# An antibody Fv against the PRC barrel of RimM

This site asks a binder to cover exposed leucine, valine and proline side chains while accommodating the glutamates and backbone polar groups beside them. Shielding nonpolar surface from water is generally favorable, whereas burying an unpaired charge is costly. The target is the PRC barrel domain of ribosome maturation factor RimM from Heliobacterium modesticaldum. All structures and binding outcomes here are computed rather than measured.

Target sequence: PDSYYHFQLEGLSVFTEAGERLGQIEEILETGSNDVYVVRQASPPGEVLIPALKSVVLKVDLAAGTMTVRLPDGL

Starting Fv: VH: EVQLVQSGAEVKKPGESLKISCKGSGYNFAGSPHGWVRQMPGKGLEWMGLIWPGFDFTEYSPSFQGQVTISADKSITTAYLQWSSLKASDTAMYYCARQNLQLARALDSWGQGTLVTVSS VL: DIVMTQTPLSSPVTLGQPASISCRSSQSLQDVFGTNFLSWLQQRPGQPPRLLIYEGSKRFSGVPDRFSGSGAGTDFTLKISRVEAEDVGVYYCMQSYTLHFTFGGGTKVEIK

Here is the predicted structure of the unmutated complex.
Amino acid sequence: PDSYYHFQLEGLSVFTEAGERLGQIEEILETGSNDVYVVRQASPPGEVLIPALKSVVLKVDLAAGTMTVRLPDGL
Amino acid sequence: EVQLVQSGAEVKKPGESLKISCKGSGYNFAGSPHGWVRQMPGKGLEWMGLIWPGFDFTEYSPSFQGQVTISADKSITTAYLQWSSLKASDTAMYYCARQNLQLARALDSWGQGTLVTVSS
Amino acid sequence: DIVMTQTPLSSPVTLGQPASISCRSSQSLQDVFGTNFLSWLQQRPGQPPRLLIYEGSKRFSGVPDRFSGSGAGTDFTLKISRVEAEDVGVYYCMQSYTLHFTFGGGTKVEIK
């Protein structure tokens, strides 16, 4: 299947379609439906929550250590 | 300034439908998760679920899954909570709140509440 | 779901004296970076809740410094150093570690 174990995803660098780096997956929040990736960076400090939806997570490249996502306008 | 303004109090009979609203202003509505919190008369706070409008992502507390519908309309920066068939046990105050991801996901802004009374 | 146990249920306090409220979670609310996903809310009579403390110990904007939070992991405390009349209300702890937020049962602070 096209699913991933959490340990495969933790540590991936997350980028927008335009190539902006959002940070690294530090934690995965489990839900009753889709997981939510906690993406953090030091500058600026904070977190971005990324729902694991097909419309949002566009590509996962484990060899490159990256995930590409589509964000709503204005984050 | 951040504001959440809820629709007015409702008096309903069992079996009727209801949709209440929460209009956000002064922040990026689509970029923030919004939660709904129930407070039954004389009781504490209960988390019902959230919506993150920009992602069209909705998550329900297990106790409320299938009991209510949470939705939003980004074009008018409004979140909704709705019942298809009210019960007397739905009598409660309902709050919407904004989740602030920069404050460890704390609920930093709250609506004024919508009192829903369901009686025969 | 994470269970939040709050004590006491009621805290009658003489005006100007301290109050202390305890919150215990059924699992750690602290992530690997040391952030505690624990908030304290105040609900004055007839009003919606408002945020007082986030990350277990940080005061939210506009909150007087007589309110302080401490603790980590599973045990947290909210203190009011000198209770004023406006502090009457119900105080709730809340965890935001998971997306299924849960609240403590509440502590009613009142002037005796």

Numbering is sequential along each chain, with no antibody scheme applied. Each variant is made from and compared with the incumbent, the best design so far.

## The heavy-chain loops and the nonpolar patch

The first variant changes heavy-chain phenylalanine 55 to threonine in CDR-H2, where the ring rests against target Pro51, Val56, Leu71 and Pro72. The modelled interface deteriorates. Threonine cannot be placed reliably, but it is probably too short to cover this patch.

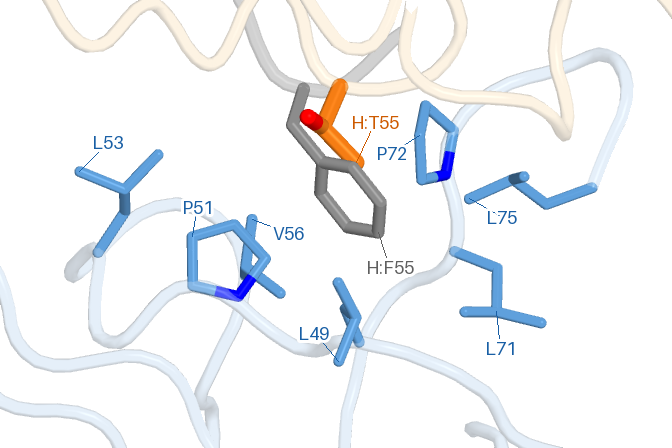
Heavy-chain phenylalanine 55 (gray) to threonine (orange), with target residues including Pro51, Val56 and Pro72 in blue. These views use one predicted model apiece and draw its polar contacts as dashes; the discussion ignores those that don't recur across predictions.

In CDR-H3, heavy-chain glutamine 102 to leucine replaces a residue that only grazes target Gly46 and Glu47. Predicted binding is essentially unchanged, and the incumbent stays. Leucine merely brushes target Pro45 and Gly46, apparently burying too little surface to matter.

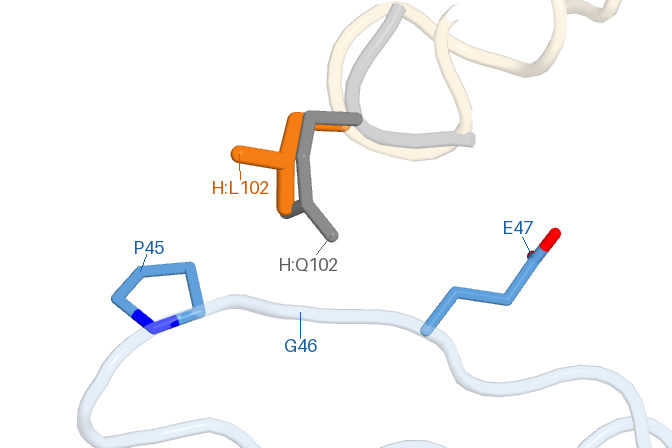
Heavy-chain glutamine 102 to leucine, beside target Pro45, Gly46 and Glu47.

The next variant pairs heavy-chain asparagine 28 to methionine with heavy-chain phenylalanine 55 to asparagine. Asn28, in CDR-H1, hydrogen-bonds to the backbone of target Gly74, while Phe55 covers the nonpolar patch. This variant is predicted to bind more weakly. Neither new residue has a dependable position. Losing the ring again is a plausible cause, though the effects cannot be separated.

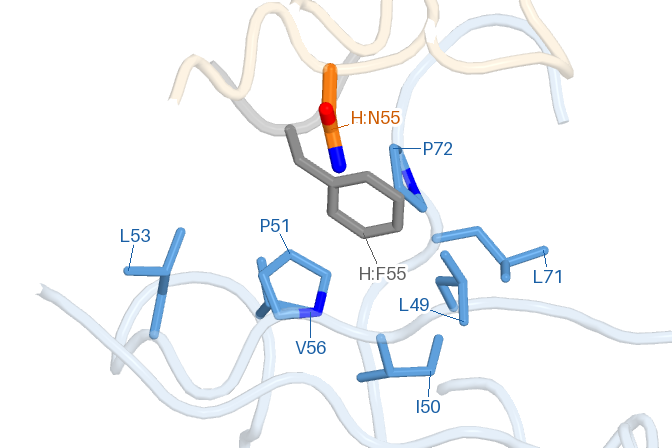
Heavy-chain phenylalanine 55 to asparagine, with target Pro51, Val56, Leu71 and Pro72.

Heavy-chain leucine 101 to isoleucine comes with light-chain leucine 99 to asparagine. The CDR-H3 leucine touches target Leu49, and the CDR-L3 leucine lies against target Leu29, Thr31 and Val36. Predicted binding weakens, and the new geometry is uncertain. A polar amide may suit that largely nonpolar surface poorly, but isoleucine's different branching could also contribute.

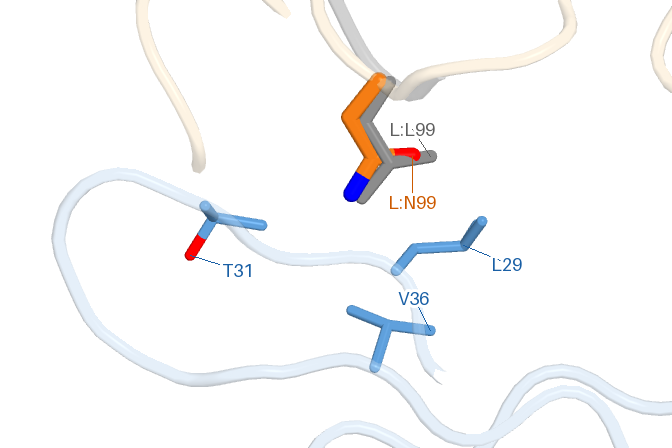
Light-chain leucine 99 to asparagine, laid onto the earlier design's pose near target Leu29, Thr31 and Val36.

Heavy-chain glycine 54 to asparagine adds a side chain where CDR-H2 just reaches target Pro72. The modelled interface deteriorates, so the starting design remains the incumbent. No trustworthy pose explains why; asparagine may crowd the target or disturb the loop.

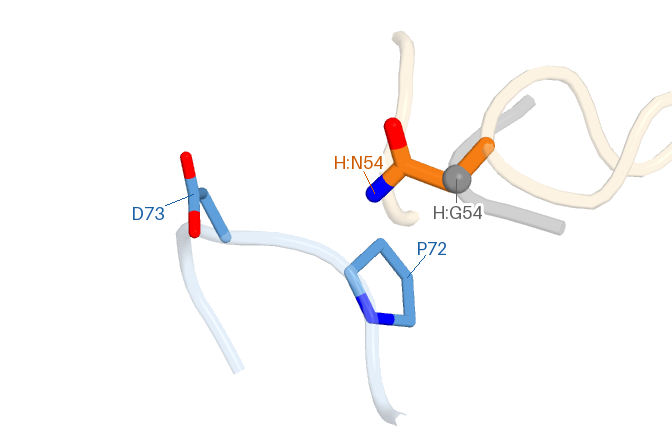
Heavy-chain glycine 54 to asparagine, near target Pro72 and Asp73.

## The acidic edge and CDR-H2

Light-chain tyrosine 97 to arginine replaces a CDR-L3 residue that hydrogen-bonds to target Glu27. The variant is predicted to bind far more tightly and becomes the incumbent. Arg97 forms a salt bridge with that glutamate, and a repulsive approach between heavy-chain Arg105 and target Arg40 disappears. Giving the carboxylate a charged partner probably explains much of the gain.

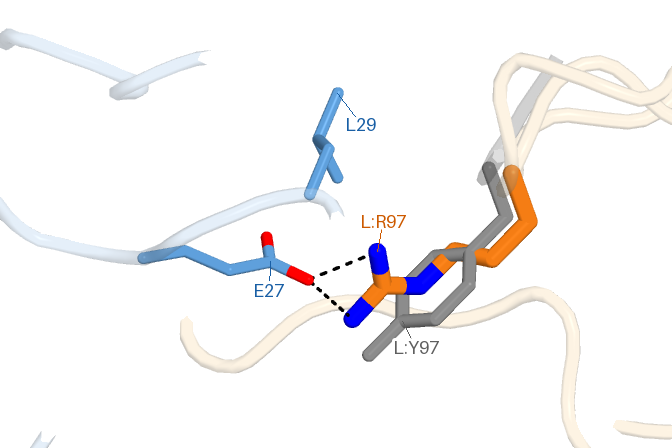
Light-chain tyrosine 97 to arginine, with target Glu27 and Leu29.

Heavy-chain phenylalanine 55 to tyrosine adds a hydroxyl to a ring now contacting target Pro51, Val56, Leu71, Pro72 and Leu75. The modelled interface improves, and the substitution is carried forward. Tyrosine exchanges target Leu71 for Leu53 and keeps the other contacts. No hydrogen bond appears, so the benefit may come from how the ring sits.

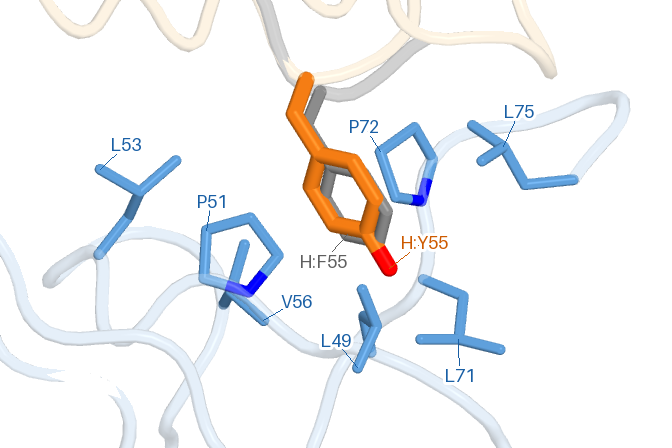
Heavy-chain phenylalanine 55 to tyrosine, among target Pro51, Leu53, Val56, Pro72 and Leu75.

Heavy-chain tryptophan 52 to phenylalanine is combined with heavy-chain glycine 54 to alanine. Trp52 lies on target Leu49 and Pro51, while Gly54 skims target Pro72 and Leu75. Predicted binding holds about level, and neither substitution is kept. Phe52 retains only Leu49, whereas Ala54 settles against Pro72 and Leu75, so losses and gains may cancel.

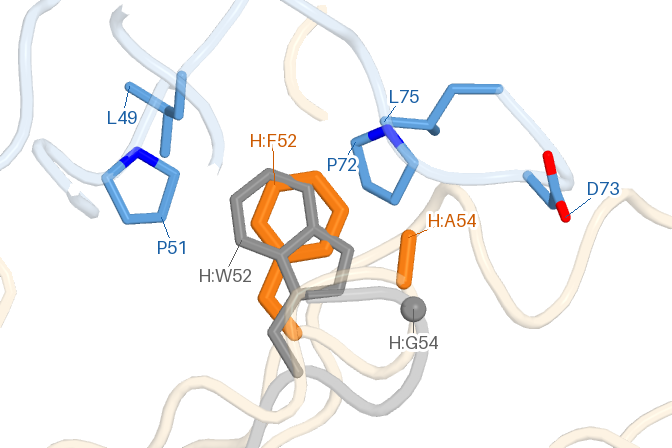
Heavy-chain tryptophan 52 to phenylalanine and glycine 54 to alanine, with target Leu49, Pro51, Pro72 and Leu75.

Heavy-chain glutamine 99 to isoleucine and light-chain valine 32 to lysine alter residues with no persistent target contact. Tighter binding is predicted, and both enter the incumbent. Ile99 still makes no consistent contact, but Lys32, in CDR-L1, lies against target Glu26 and forms a salt bridge with it. That pairing is a plausible reason, although Ile99 could help indirectly by shaping CDR-H3.

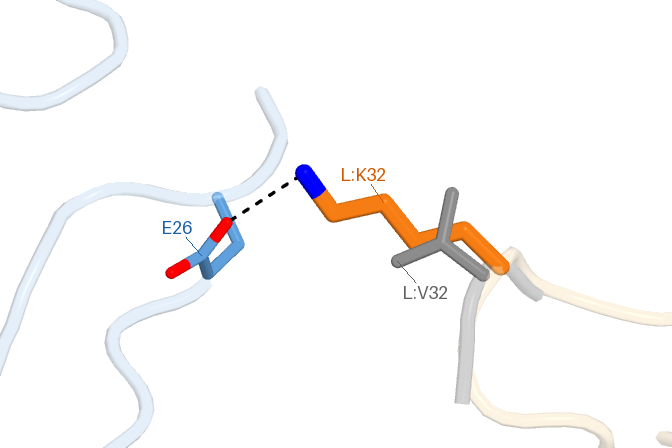
Light-chain valine 32 to lysine, beside target Glu26.

## The barrel strands and adjoining loops

Heavy-chain phenylalanine 57 to threonine accompanies heavy-chain arginine 105 to lysine. Phe57, in CDR-H2, covers target Val36 and Pro51, and Arg105, in CDR-H3, forms a salt bridge with target Glu47. The modelled interface deteriorates sharply. Thr57 only grazes target Asn34 and Leu53, while Lys105 brushes target Leu49 and makes no salt bridge despite its charge. Either loss, or both, could be responsible.

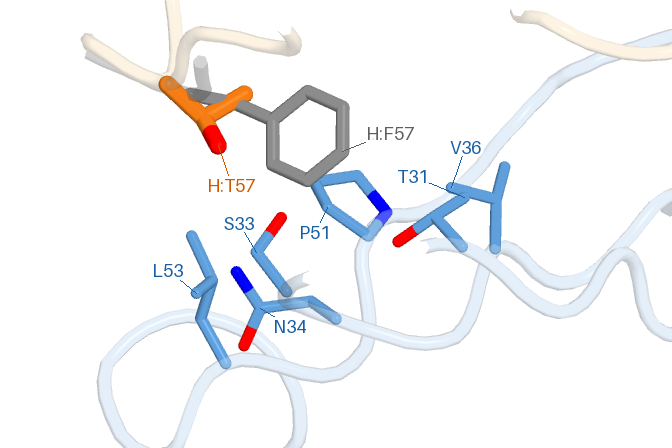
Heavy-chain phenylalanine 57 to threonine, with target Asn34, Val36, Pro51 and Leu53.

Another variant combines heavy-chain tyrosine 55 to phenylalanine with light-chain phenylalanine 37 to glutamine. Tyr55 occupies the patch around target Pro51 and Pro72, and Phe37 scarcely reaches target Glu47. The pair is predicted to bind much more weakly. Phe55 trades target Leu53 for Leu71, Gln37 makes no lasting contact, and light-chain Lys32 switches from target Glu26 to Glu10. Undoing the tyrosine probably explains part of the drop; Phe37 may also support neighboring loops.

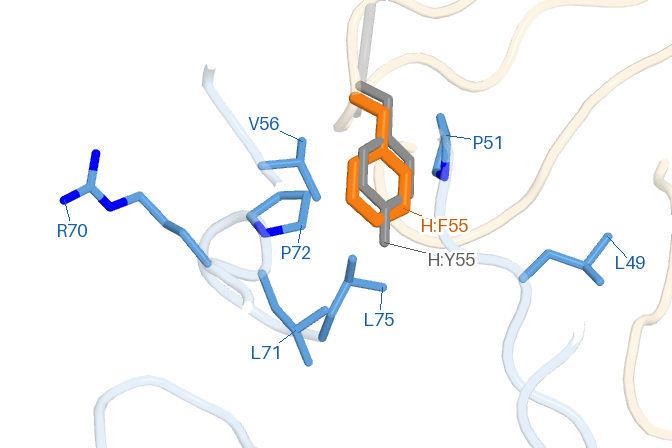
Heavy-chain tyrosine 55 to phenylalanine, among target Pro51, Val56, Leu71, Pro72 and Leu75.

Light-chain leucine 99 to tyrosine enlarges a residue resting on target Leu29 and Val36. Predicted affinity falls steeply. Tyrosine keeps Leu29 and hydrogen-bonds to target Glu47 but leaves Val36, while heavy-chain Phe57 loses target Pro51. The larger ring seems to displace nearby packing at a cost that new hydrogen bonding does not repay.

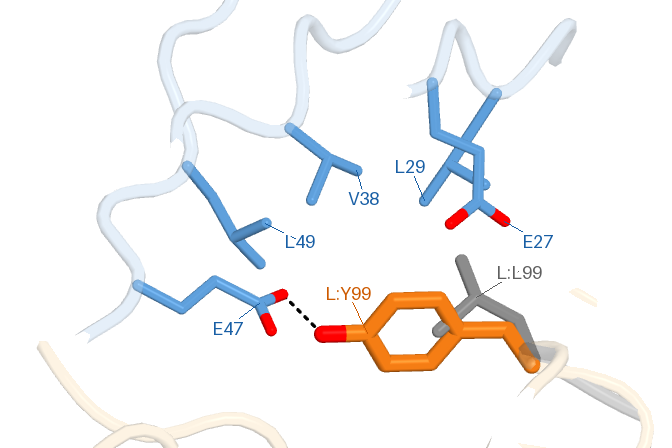
Light-chain leucine 99 to tyrosine, with the old binder laid onto the new pose near target Leu29, Val38 and Glu47.

Heavy-chain phenylalanine 57 to aspartate and heavy-chain leucine 101 to tyrosine replace the ring on target Val36 and Pro51 and the leucine on target Leu49. The modelled interface deteriorates, leaving the incumbent in place. Asp57 hydrogen-bonds to target Asn34 and touches Leu53, and Tyr101 keeps Leu49. Heavy-chain Trp52 and Tyr55 each lose some former contacts, suggesting disrupted CDR-H2 packing, though neither substitution is tested alone.

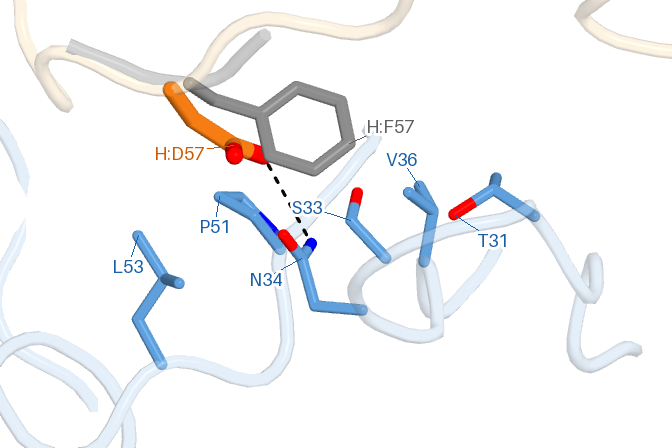
Heavy-chain phenylalanine 57 to aspartate, with target Asn34, Val36, Pro51 and Leu53.

Heavy-chain tryptophan 52 to leucine is paired with light-chain aspartate 31 to asparagine. Trp52 covers target Leu49 and Pro51, while Asp31, in CDR-L1, lightly touches target Arg40. This variant is predicted to bind more tightly and becomes the incumbent. Leu52 preserves the tryptophan's contacts, and Asn31 skims target Glu26 and Glu27. Heavy-chain Leu101 gains target Glu47 and Val48, and heavy-chain framework Lys74 hydrogen-bonds to the backbone of target Asp73, although light-chain Lys32 leaves Glu26. A smaller side chain may allow a closer fit, and removing negative charge near the glutamates may also help.

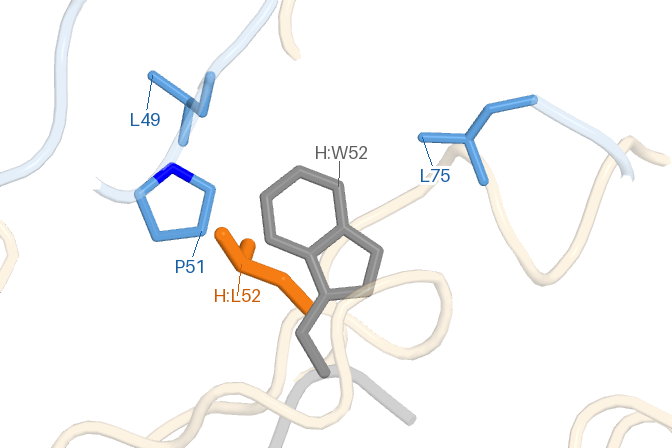
Heavy-chain tryptophan 52 to leucine, with target Leu49, Pro51 and Leu75.

Heavy-chain tyrosine 55 to arginine replaces the ring lying on target Pro51, Val56, Pro72 and Leu75. Weaker binding is predicted, so tyrosine stays. Arginine keeps Pro51 and hydrogen-bonds to the backbone of target Leu49 but gives up the rest of the patch, which a flexible, charged side chain probably covers poorly.

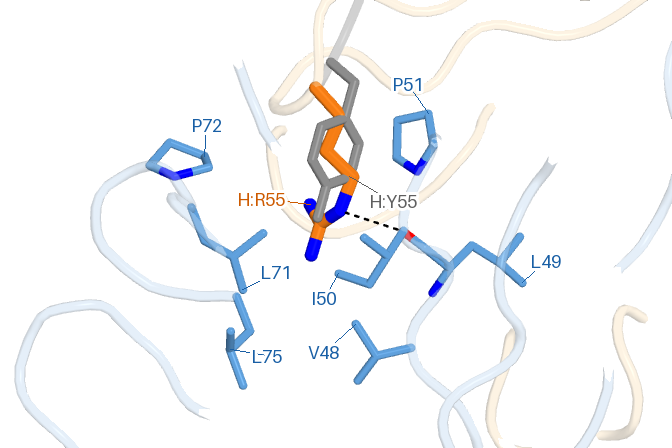
Heavy-chain tyrosine 55 to arginine, with target Leu49, Pro51, Pro72 and Leu75.

## The whole interface

The best design carries heavy-chain Leu52, Tyr55 and Ile99 with light-chain Asn31, Lys32 and Arg97, and is predicted to bind far more tightly than the start.

Final Fv: VH: EVQLVQSGAEVKKPGESLKISCKGSGYNFAGSPHGWVRQMPGKGLEWMGLILPGYDFTEYSPSFQGQVTISADKSITTAYLQWSSLKASDTAMYYCARINLQLARALDSWGQGTLVTVSS VL: DIVMTQTPLSSPVTLGQPASISCRSSQSLQNKFGTNFLSWLQQRPGQPPRLLIYEGSKRFSGVPDRFSGSGAGTDFTLKISRVEAEDVGVYYCMQSRTLHFTFGGGTKVEIK

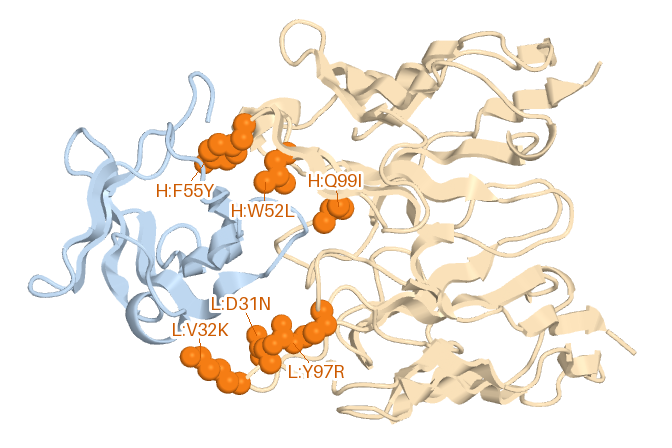
The final complex, with the target pale blue, the binder pale orange and side chains that differ from the start as orange spheres.

On the nonpolar surface around target Pro51, the predictions favor an aromatic ring at heavy-chain 55, preferably tyrosine. Paired substitutions also point, less firmly, to heavy-chain Phe57, Leu52 and Leu101. Over target Leu29 and Val36, leucine is the preferred side chain at light-chain 99.

Opposite the glutamates they favor positive charge, most clearly light-chain Arg97 against target Glu27. The evidence is less direct for heavy-chain Arg105 against target Glu47, for a neutral residue at light-chain 31, and for light-chain Lys32, which pairs with target Glu10 in the final model.

The predictions argue against small polar residues or arginine at heavy-chain 55, asparagine at heavy-chain 54 and tyrosine at light-chain 99. More generally, they disfavor giving up nonpolar packing to gain a hydrogen bond.